Engineer: The target is a helix-turn-helix transcriptional regulator from Hyphomicrobiales, and the binder is a nanobody.

Target sequence: MVANSPEQHSESAPQRLDLDRLVADAQRASDFLKAISHKPRLIILCLLIEGEKTVVEIERRLRVPQPAVSQQLARLRLMKLVATRRVGKNIYYSLNRPEVRDIVVMLHRAFCKTVDQPDATDDPIGTS

Starting nanobody: QVQLVETGGGLVQAGGSLRLSCAASGRTSLISAMAWFRQAPGTEREFVALISVLGRIKYADSVKGRFVISRDNDKNMAYLQMNSLKSEDTAIYYCGAMDIRRRYNPYAAESYAYWGQGTQVTVSS

The two are predicted to dock like this:
């Protein structure tokens, strides 16, 4: 007689509270947030929300003619938060990861629009 | 990998109103902006309005003050409230979406990577 062989592991699934999985997921999320938690890099990511841009276009929007823009773009590419596309002599940078785009959009909605406020962005949505 | 579906078209009398909706599904994190274009028989597709994922809005001169575009990012929806409709507004209205990996050019139909099937708006006098 086969004694106790219940299929107990298939009946209840309280794995939503699995602490080992939660800790591992939190670590990956923390590492990602650390990678984007840098004001100049976050600003660059915000500029890329509306489409790919060259270094010159990013420098113009930031009004900061510093090698720091190229340095920050290189860091973003190394961290795989942006992708590049070469067309002739131009290199276009873009957001290529869904989580990066979604997080940056959420942050922009939640905080002040000072960084990305061209004249067209101030057009009233309503009657005007 | 983005699908767009328009709803809300129909027949309306001049001076009336309609509200168009565009639902995006699939890889919606690729969308940088959603826009409405329209096409009357024998014409090219014409830009109407755009709203970016950051809330930046543009209108064609012919609809300013009459049409209002908006979006619900949580539902991946864009809306076009069309007021004070004229017979000249009769057209098929198409929802388009721009891809974040491409150049931003809101007025050029060829810059939109994704399109819906269109919804007919007819304004009778």
């Amino acid at each position: 007689m086969v004694a106790n062989s219940p299929e107990q592991h298939s009946e209840s699934a309280p794995q939503r509270l699995d602490l080992d999985r939660l800790v591992a997921d939190a670590q990956r999320a923390s590492d990602f947030l650390k990678a984007i938690s840098h004001k100049p890099r976050l600003i660059i990511l915000c500029l890329l929300i509306e489409g790919e841009k060259t270094v010159v276009e990013i420098e113009r929007r930031l009004r900061v003619p510093q090698p720091a823009v190229s340095q920050q773009l290189a860091r973003l590419r190394l961290m795989k938060l942006v992708a590049t596309r070469r067309v002739g002599k131009n290199i276009y940078y873009s957001l290529n990861r869904p989580e990066v785009r979604d997080i940056v959009v959420m942050l922009h909605r939640a905080f002040c629009k000072t960084v990305d406020q061209p004249d067209a962005t101030d057009d009233p949505i309503g009657t005007s | 990998q983005v699908q767009l579906v328009e709803t809300g078209g129909g027949l309306v009398q001049a001076g009336g109103s309609l509200r168009l909706s565009c639902a995006a599904s699939g890889r919606t994190s690729l969308i940088s902006a959603m826009a409405w274009f329209r096409q009357a028989p024998g014409t090219e597709r014409e830009f109407v309005a755009l709203i970016s994922v950051l809330g930046r809005i543009k209108y064609a001169d012919s609809v300013k003050g009459r049409f209002v575009i908006s979006r619900d990012n949580d539902k991946n929806m864009a809306y076009l409230q069309m007021n004070s409709l004229k017979s000249e507004d009769t057209a098929i209205y198409y929802c388009g979406a721009m891809d974040i990996r491409r150049r931003y050019n809101p007025y050029a139909a060829e810059s939109y990577a994704y399109w819906g099937q269109g919804t007919q708006v007819t304004v009778s006098s």

Where is the site?

Analyst: It spans target residues I49 to E57, strand residues including R85 and Y92, and the loop and helix from L95 to H108. Numbering runs sequentially along each chain, with no antibody scheme. All structures and outcomes here are computed, and none is measured. Each mutant is compared with the reference, the best design so far.

Engineer: What about S52N, L54T and Y59V, in CDR2?

Analyst: S52 hydrogen-bonds to target E50, L54 rests against target I49 and H108, and Y59 has no stable contact. The mutant scores below the starting design and is dropped. T54 keeps both neighbours and V59 stays uninvolved, but N52 loses E50. That may be the cost, though no substitution is isolated.

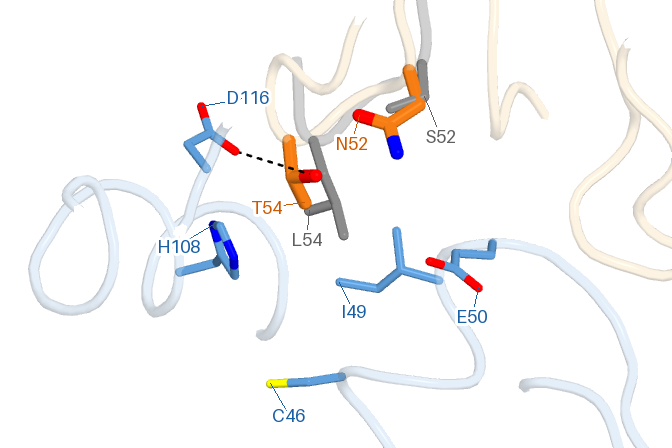
L54T and S52N near target I49, E50 and H108, with old side chains gray, new ones orange and target residues blue. Dashes in these pictures mark polar contacts in a single prediction; the text goes by what most predictions agree on, which may be fewer bonds.

Engineer: And L54F with Y59F?

Analyst: Again, only the leucine has steady partners, target I49 and H108. The pair is predicted to be harmless but no help, so the reference stays. The pose shifts and F54 also reaches target V104 and V105, while F59 finds no partner. The extra contact brings no evident gain.

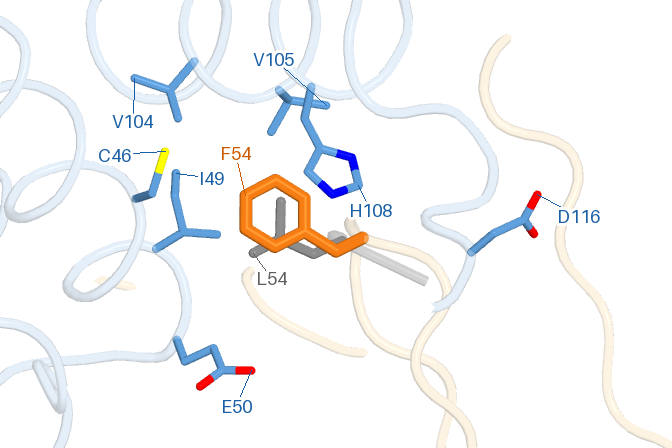
L54F beside target I49, V104, V105 and H108.

Engineer: How about V53M in CDR2, with I100K and R103M in CDR3?

Analyst: V53 touches target R101 and V105, and I100 touches target L95 and R101. R103 lies against target E52 and Y92 and forms a salt bridge with E57. This mutant scores far below the reference and is discarded. It cannot be placed reliably on the target. Losing the bridge, or putting lysine beside a target arginine, could be responsible.

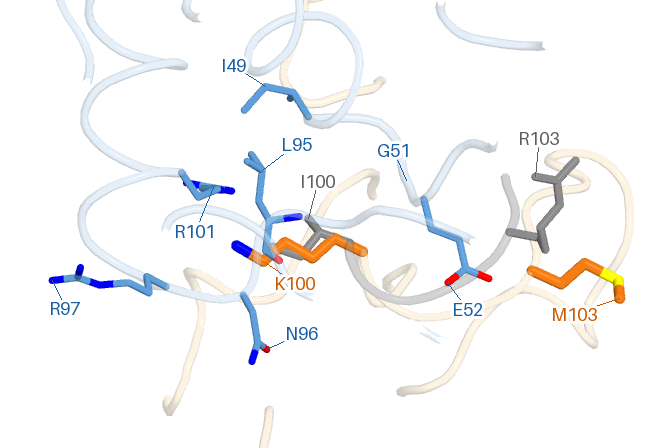
R103M and I100K laid onto the earlier pose, near target E52, L95 and R101.

Engineer: What do V53P, I57F and R102D do?

Analyst: V53 meets target R101 and V105, I57 in CDR2 grazes target A120, and R102 in CDR3 shares a backbone hydrogen bond with target E52. The mutant scores level with the reference, which stays. In a shifted pose, P53 meets target I49 and F57 brushes target D119 and D122. D102 keeps the backbone bond, which may explain why reversing the charge is tolerated.

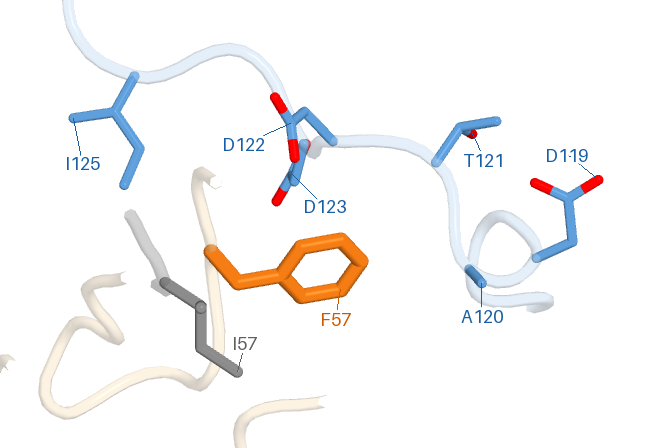
I57F near target D119, A120 and D122.

Engineer: And M98L with Y104F, both in CDR3?

Analyst: M98 has no steady target contact, and Y104 leans on target E50. The mutant is predicted to bind more tightly and becomes the reference. F104 still meets E50 and L98 still lacks a partner, while the pose shifts and binder S29 loses its backbone bond to target R101. These contacts don't explain the gain.

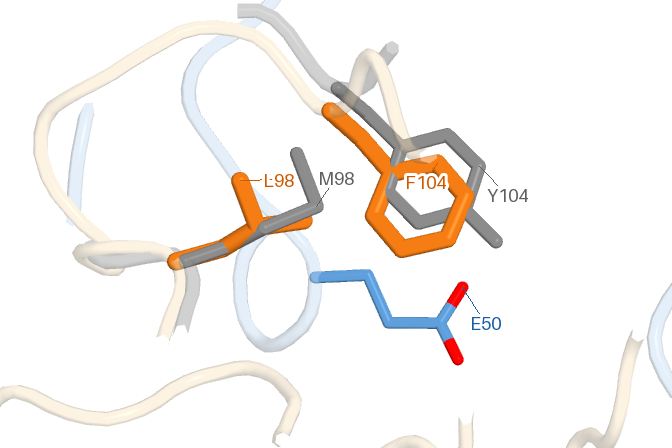
Y104F and M98L with target E50.

Engineer: What does R102Y do alone?

Analyst: R102 has its backbone bond to target E52, but sits near the like-charged target R85. The substitution is expected to hurt and isn't kept. Y102 only skims target G51 and E52, so losing the backbone bond probably outweighs any relief from repulsion.

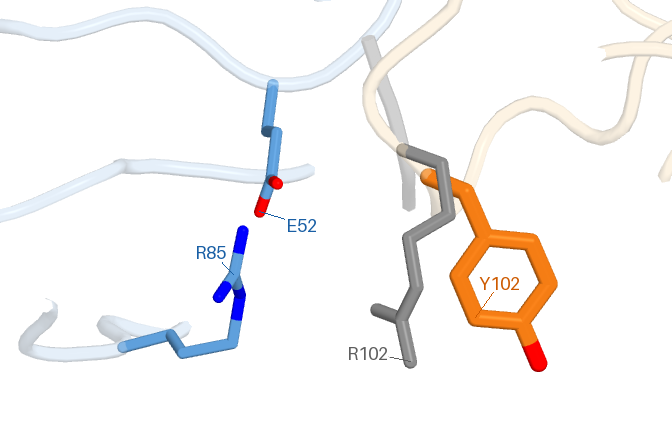
R102Y with target E52 and R85.

Engineer: And R101S, in the binder's CDR3?

Analyst: That arginine only brushes target E52, S94 and L95. The mutant scores below the reference, so arginine stays. Serine still grazes E52 and S94, and so small a contact change offers no clear explanation.

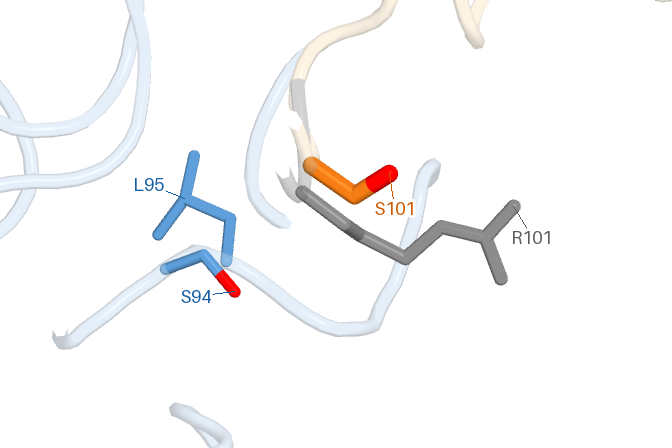
Binder R101S near target S94 and L95.

Engineer: What about I31M, in CDR1?

Analyst: I31 makes a backbone hydrogen bond to target R101. Methionine is predicted to be very harmful and is rejected. That bond survives, but the one between binder R102 and target E52 disappears. Perhaps the branched isoleucine helps hold the neighbouring loop in position.

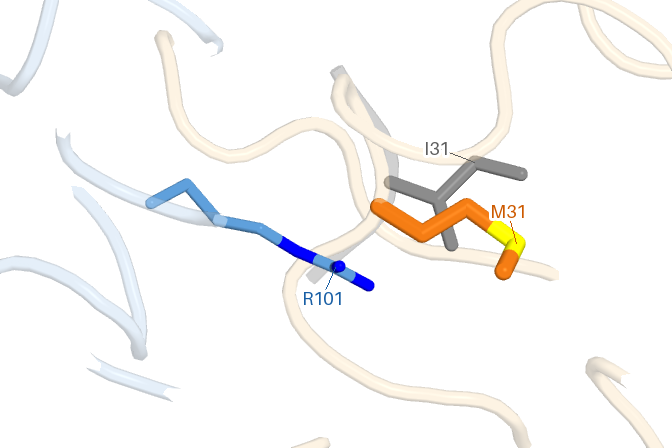
I31M beside target R101.

Engineer: How do S32L, I57T and R103P fare?

Analyst: S32 in CDR1 touches target E50, and I57 has no stable partner. R103 lies on target E52, bridges to E57 and hydrogen-bonds to Y92. The mutant is predicted to bind far more weakly and is dropped. No dependable pose emerges. Proline removes a charge and restricts the backbone, making it a suspect, though leucine could also crowd target E50.

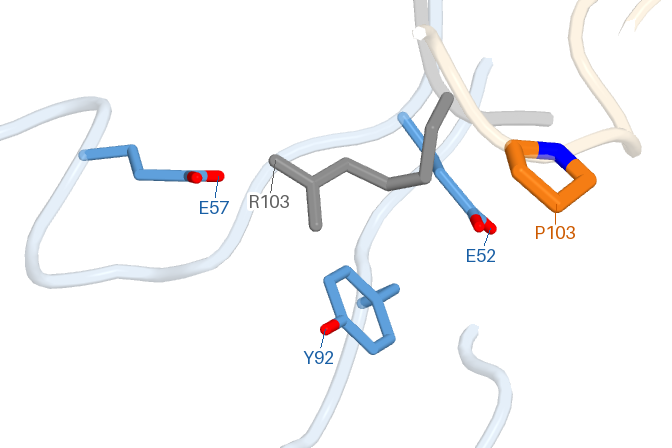
R103P laid onto the earlier pose, with target E52, E57 and Y92.

Engineer: And I57K with I100S?

Analyst: I57 makes no lasting contact, whereas I100 nestles among target I49, L95 and R101. The pair is expected to hurt badly, so the reference stands. The mutant's placement is uncertain. Both mutants replacing I100 with something polar fare poorly, suggesting this patch prefers a hydrophobic side chain, although each carries other substitutions.

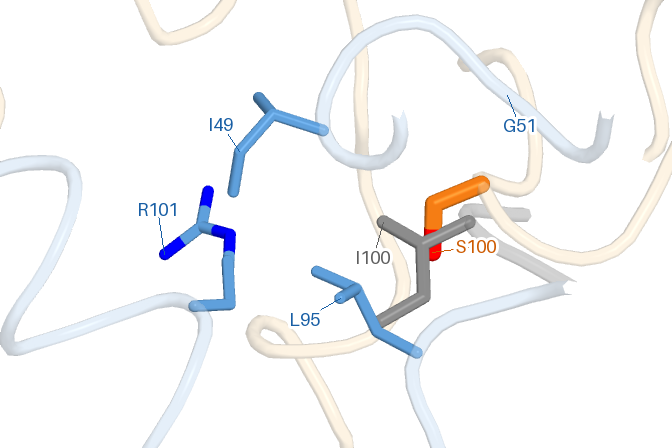
I100S among target I49, L95 and R101.

Engineer: What happens with S29D in CDR1 and R56N in CDR2?

Analyst: S29 touches target P98 and hydrogen-bonds to D102. R56 forms a salt bridge with target E50, despite lying near target R61. The mutant scores far below the reference and is set aside. D29 keeps P98 but loses the hydrogen bond, and N56 loses steady contact. The missing bridge, or a new negative charge near target D102, could explain it.

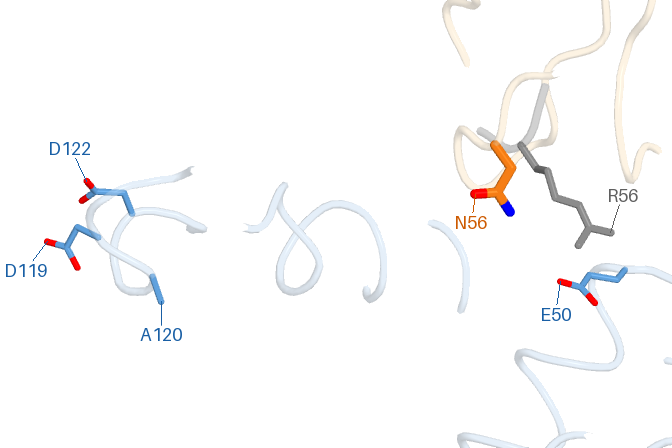
R56N with target E50, D119 and D122.

Engineer: And V53W?

Analyst: V53 sits against target R101 and V105. This mutant is predicted to bind more weakly, so valine stays. Tryptophan keeps both partners, but binder S29 loses its bond to target D102, and binder D74 its salt bridge to target R109. Binder T28 gains a backbone bond to target R101. The added bulk may disturb the surrounding fit.

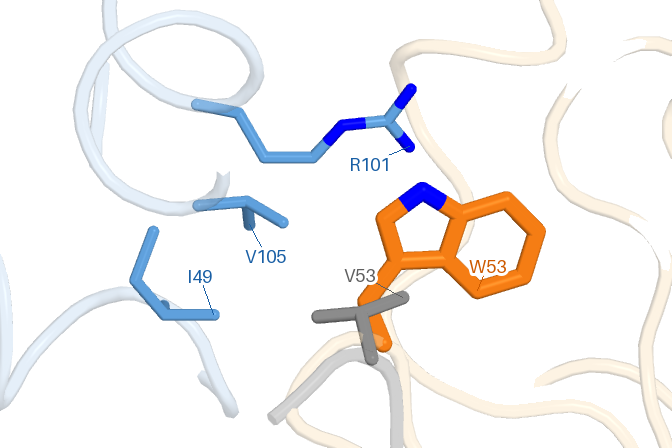
V53W near target I49, R101 and V105.

Engineer: What about S29W?

Analyst: Serine contacts target P98 and D102. The substitution is predicted to be helpful and joins the reference. W29 spreads over target N96, R97 and P98 and makes a backbone bond to target R101, while binder S32 and R103 gain bonds to target I49 and E52, respectively. The broad ring probably suits this loop. The links to target D102 and R109 vanish here too, so neither seems essential.

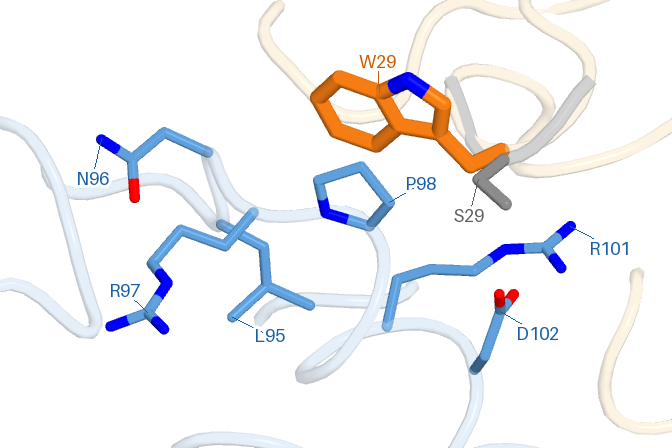
S29W beside target N96, R97, P98 and R101.

Engineer: And R102Y, F104Y and N105E together, in CDR3?

Analyst: R102 pairs with the backbone of target E52, F104 touches target E50 and G51, and N105 has no steady partner. The mutant scores above the reference and replaces it. The pose shifts, and Y102 now keeps the backbone bond while lying against target R85. Y104 touches target E50, binder S52 regains its bond to E50, and E105 stays free. An aromatic ring plausibly suits R85 better than another arginine does. Yet R102Y alone is predicted to hurt an earlier reference, so context appears to matter.

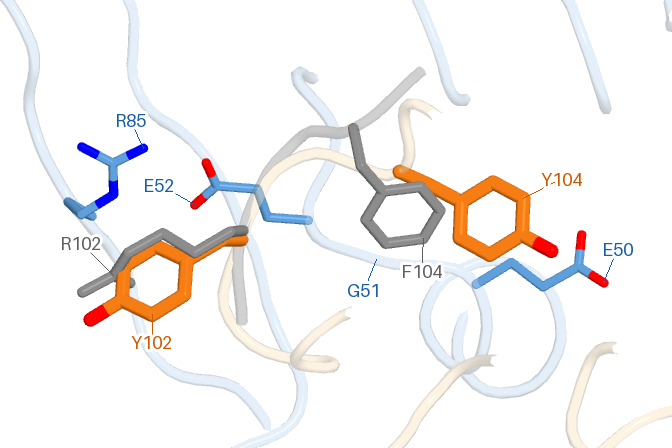
F104Y and R102Y with target E50, G51, E52 and R85.

Engineer: What does R103K do?

Analyst: R103 rests on target E52 and Y92 and pairs with E57. Predicted binding is about unchanged, and the reference keeps arginine. Lysine preserves those contacts, suggesting that either long, positive side chain serves.

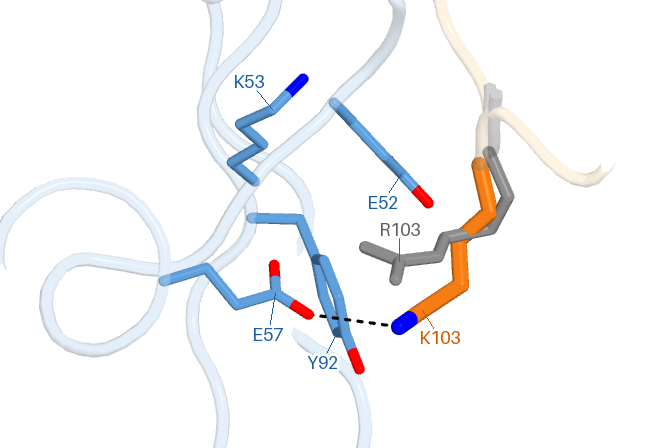
R103K with target E52, E57 and Y92.

Engineer: Which design is best overall?

Analyst: The one carrying S29W, M98L, R102Y and N105E, with position 104 back to tyrosine. It scores far above the start, and its interface is predicted with confidence.

Final sequence: QVQLVETGGGLVQAGGSLRLSCAASGRTWLISAMAWFRQAPGTEREFVALISVLGRIKYADSVKGRFVISRDNDKNMAYLQMNSLKSEDTAIYYCGALDIRYRYEPYAAESYAYWGQGTQVTVSS

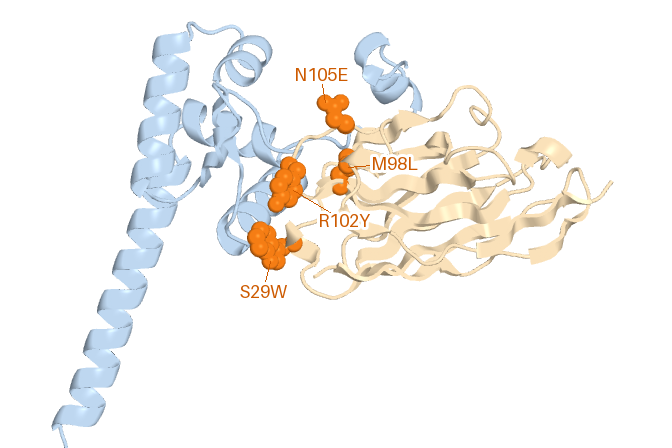
The final complex, with the target pale blue, the binder pale orange and side chains that differ from the start as orange spheres.

Engineer: What does this target want from a binder?

Analyst: The predictions favor tryptophan at binder position 29, over target N96 to P98, and isoleucine at 31. They favor hydrophobic side chains at binder 53, 54 and 100, facing target I49, L95, V105 and H108, with 53 kept small. Target E50 and E57 appear to want positive partners at binder 56 and 103, with binder S52 and an aromatic residue at 104 also meeting E50. Binder 102 tolerates varied side chains when its backbone bond to target E52 survives.

The predictions disfavor methionine at binder 31, tryptophan at 53 and serine at 101. They also argue against polar residues at binder 100 and against removing the charge at 56 or 103, though that evidence comes only from combined substitutions.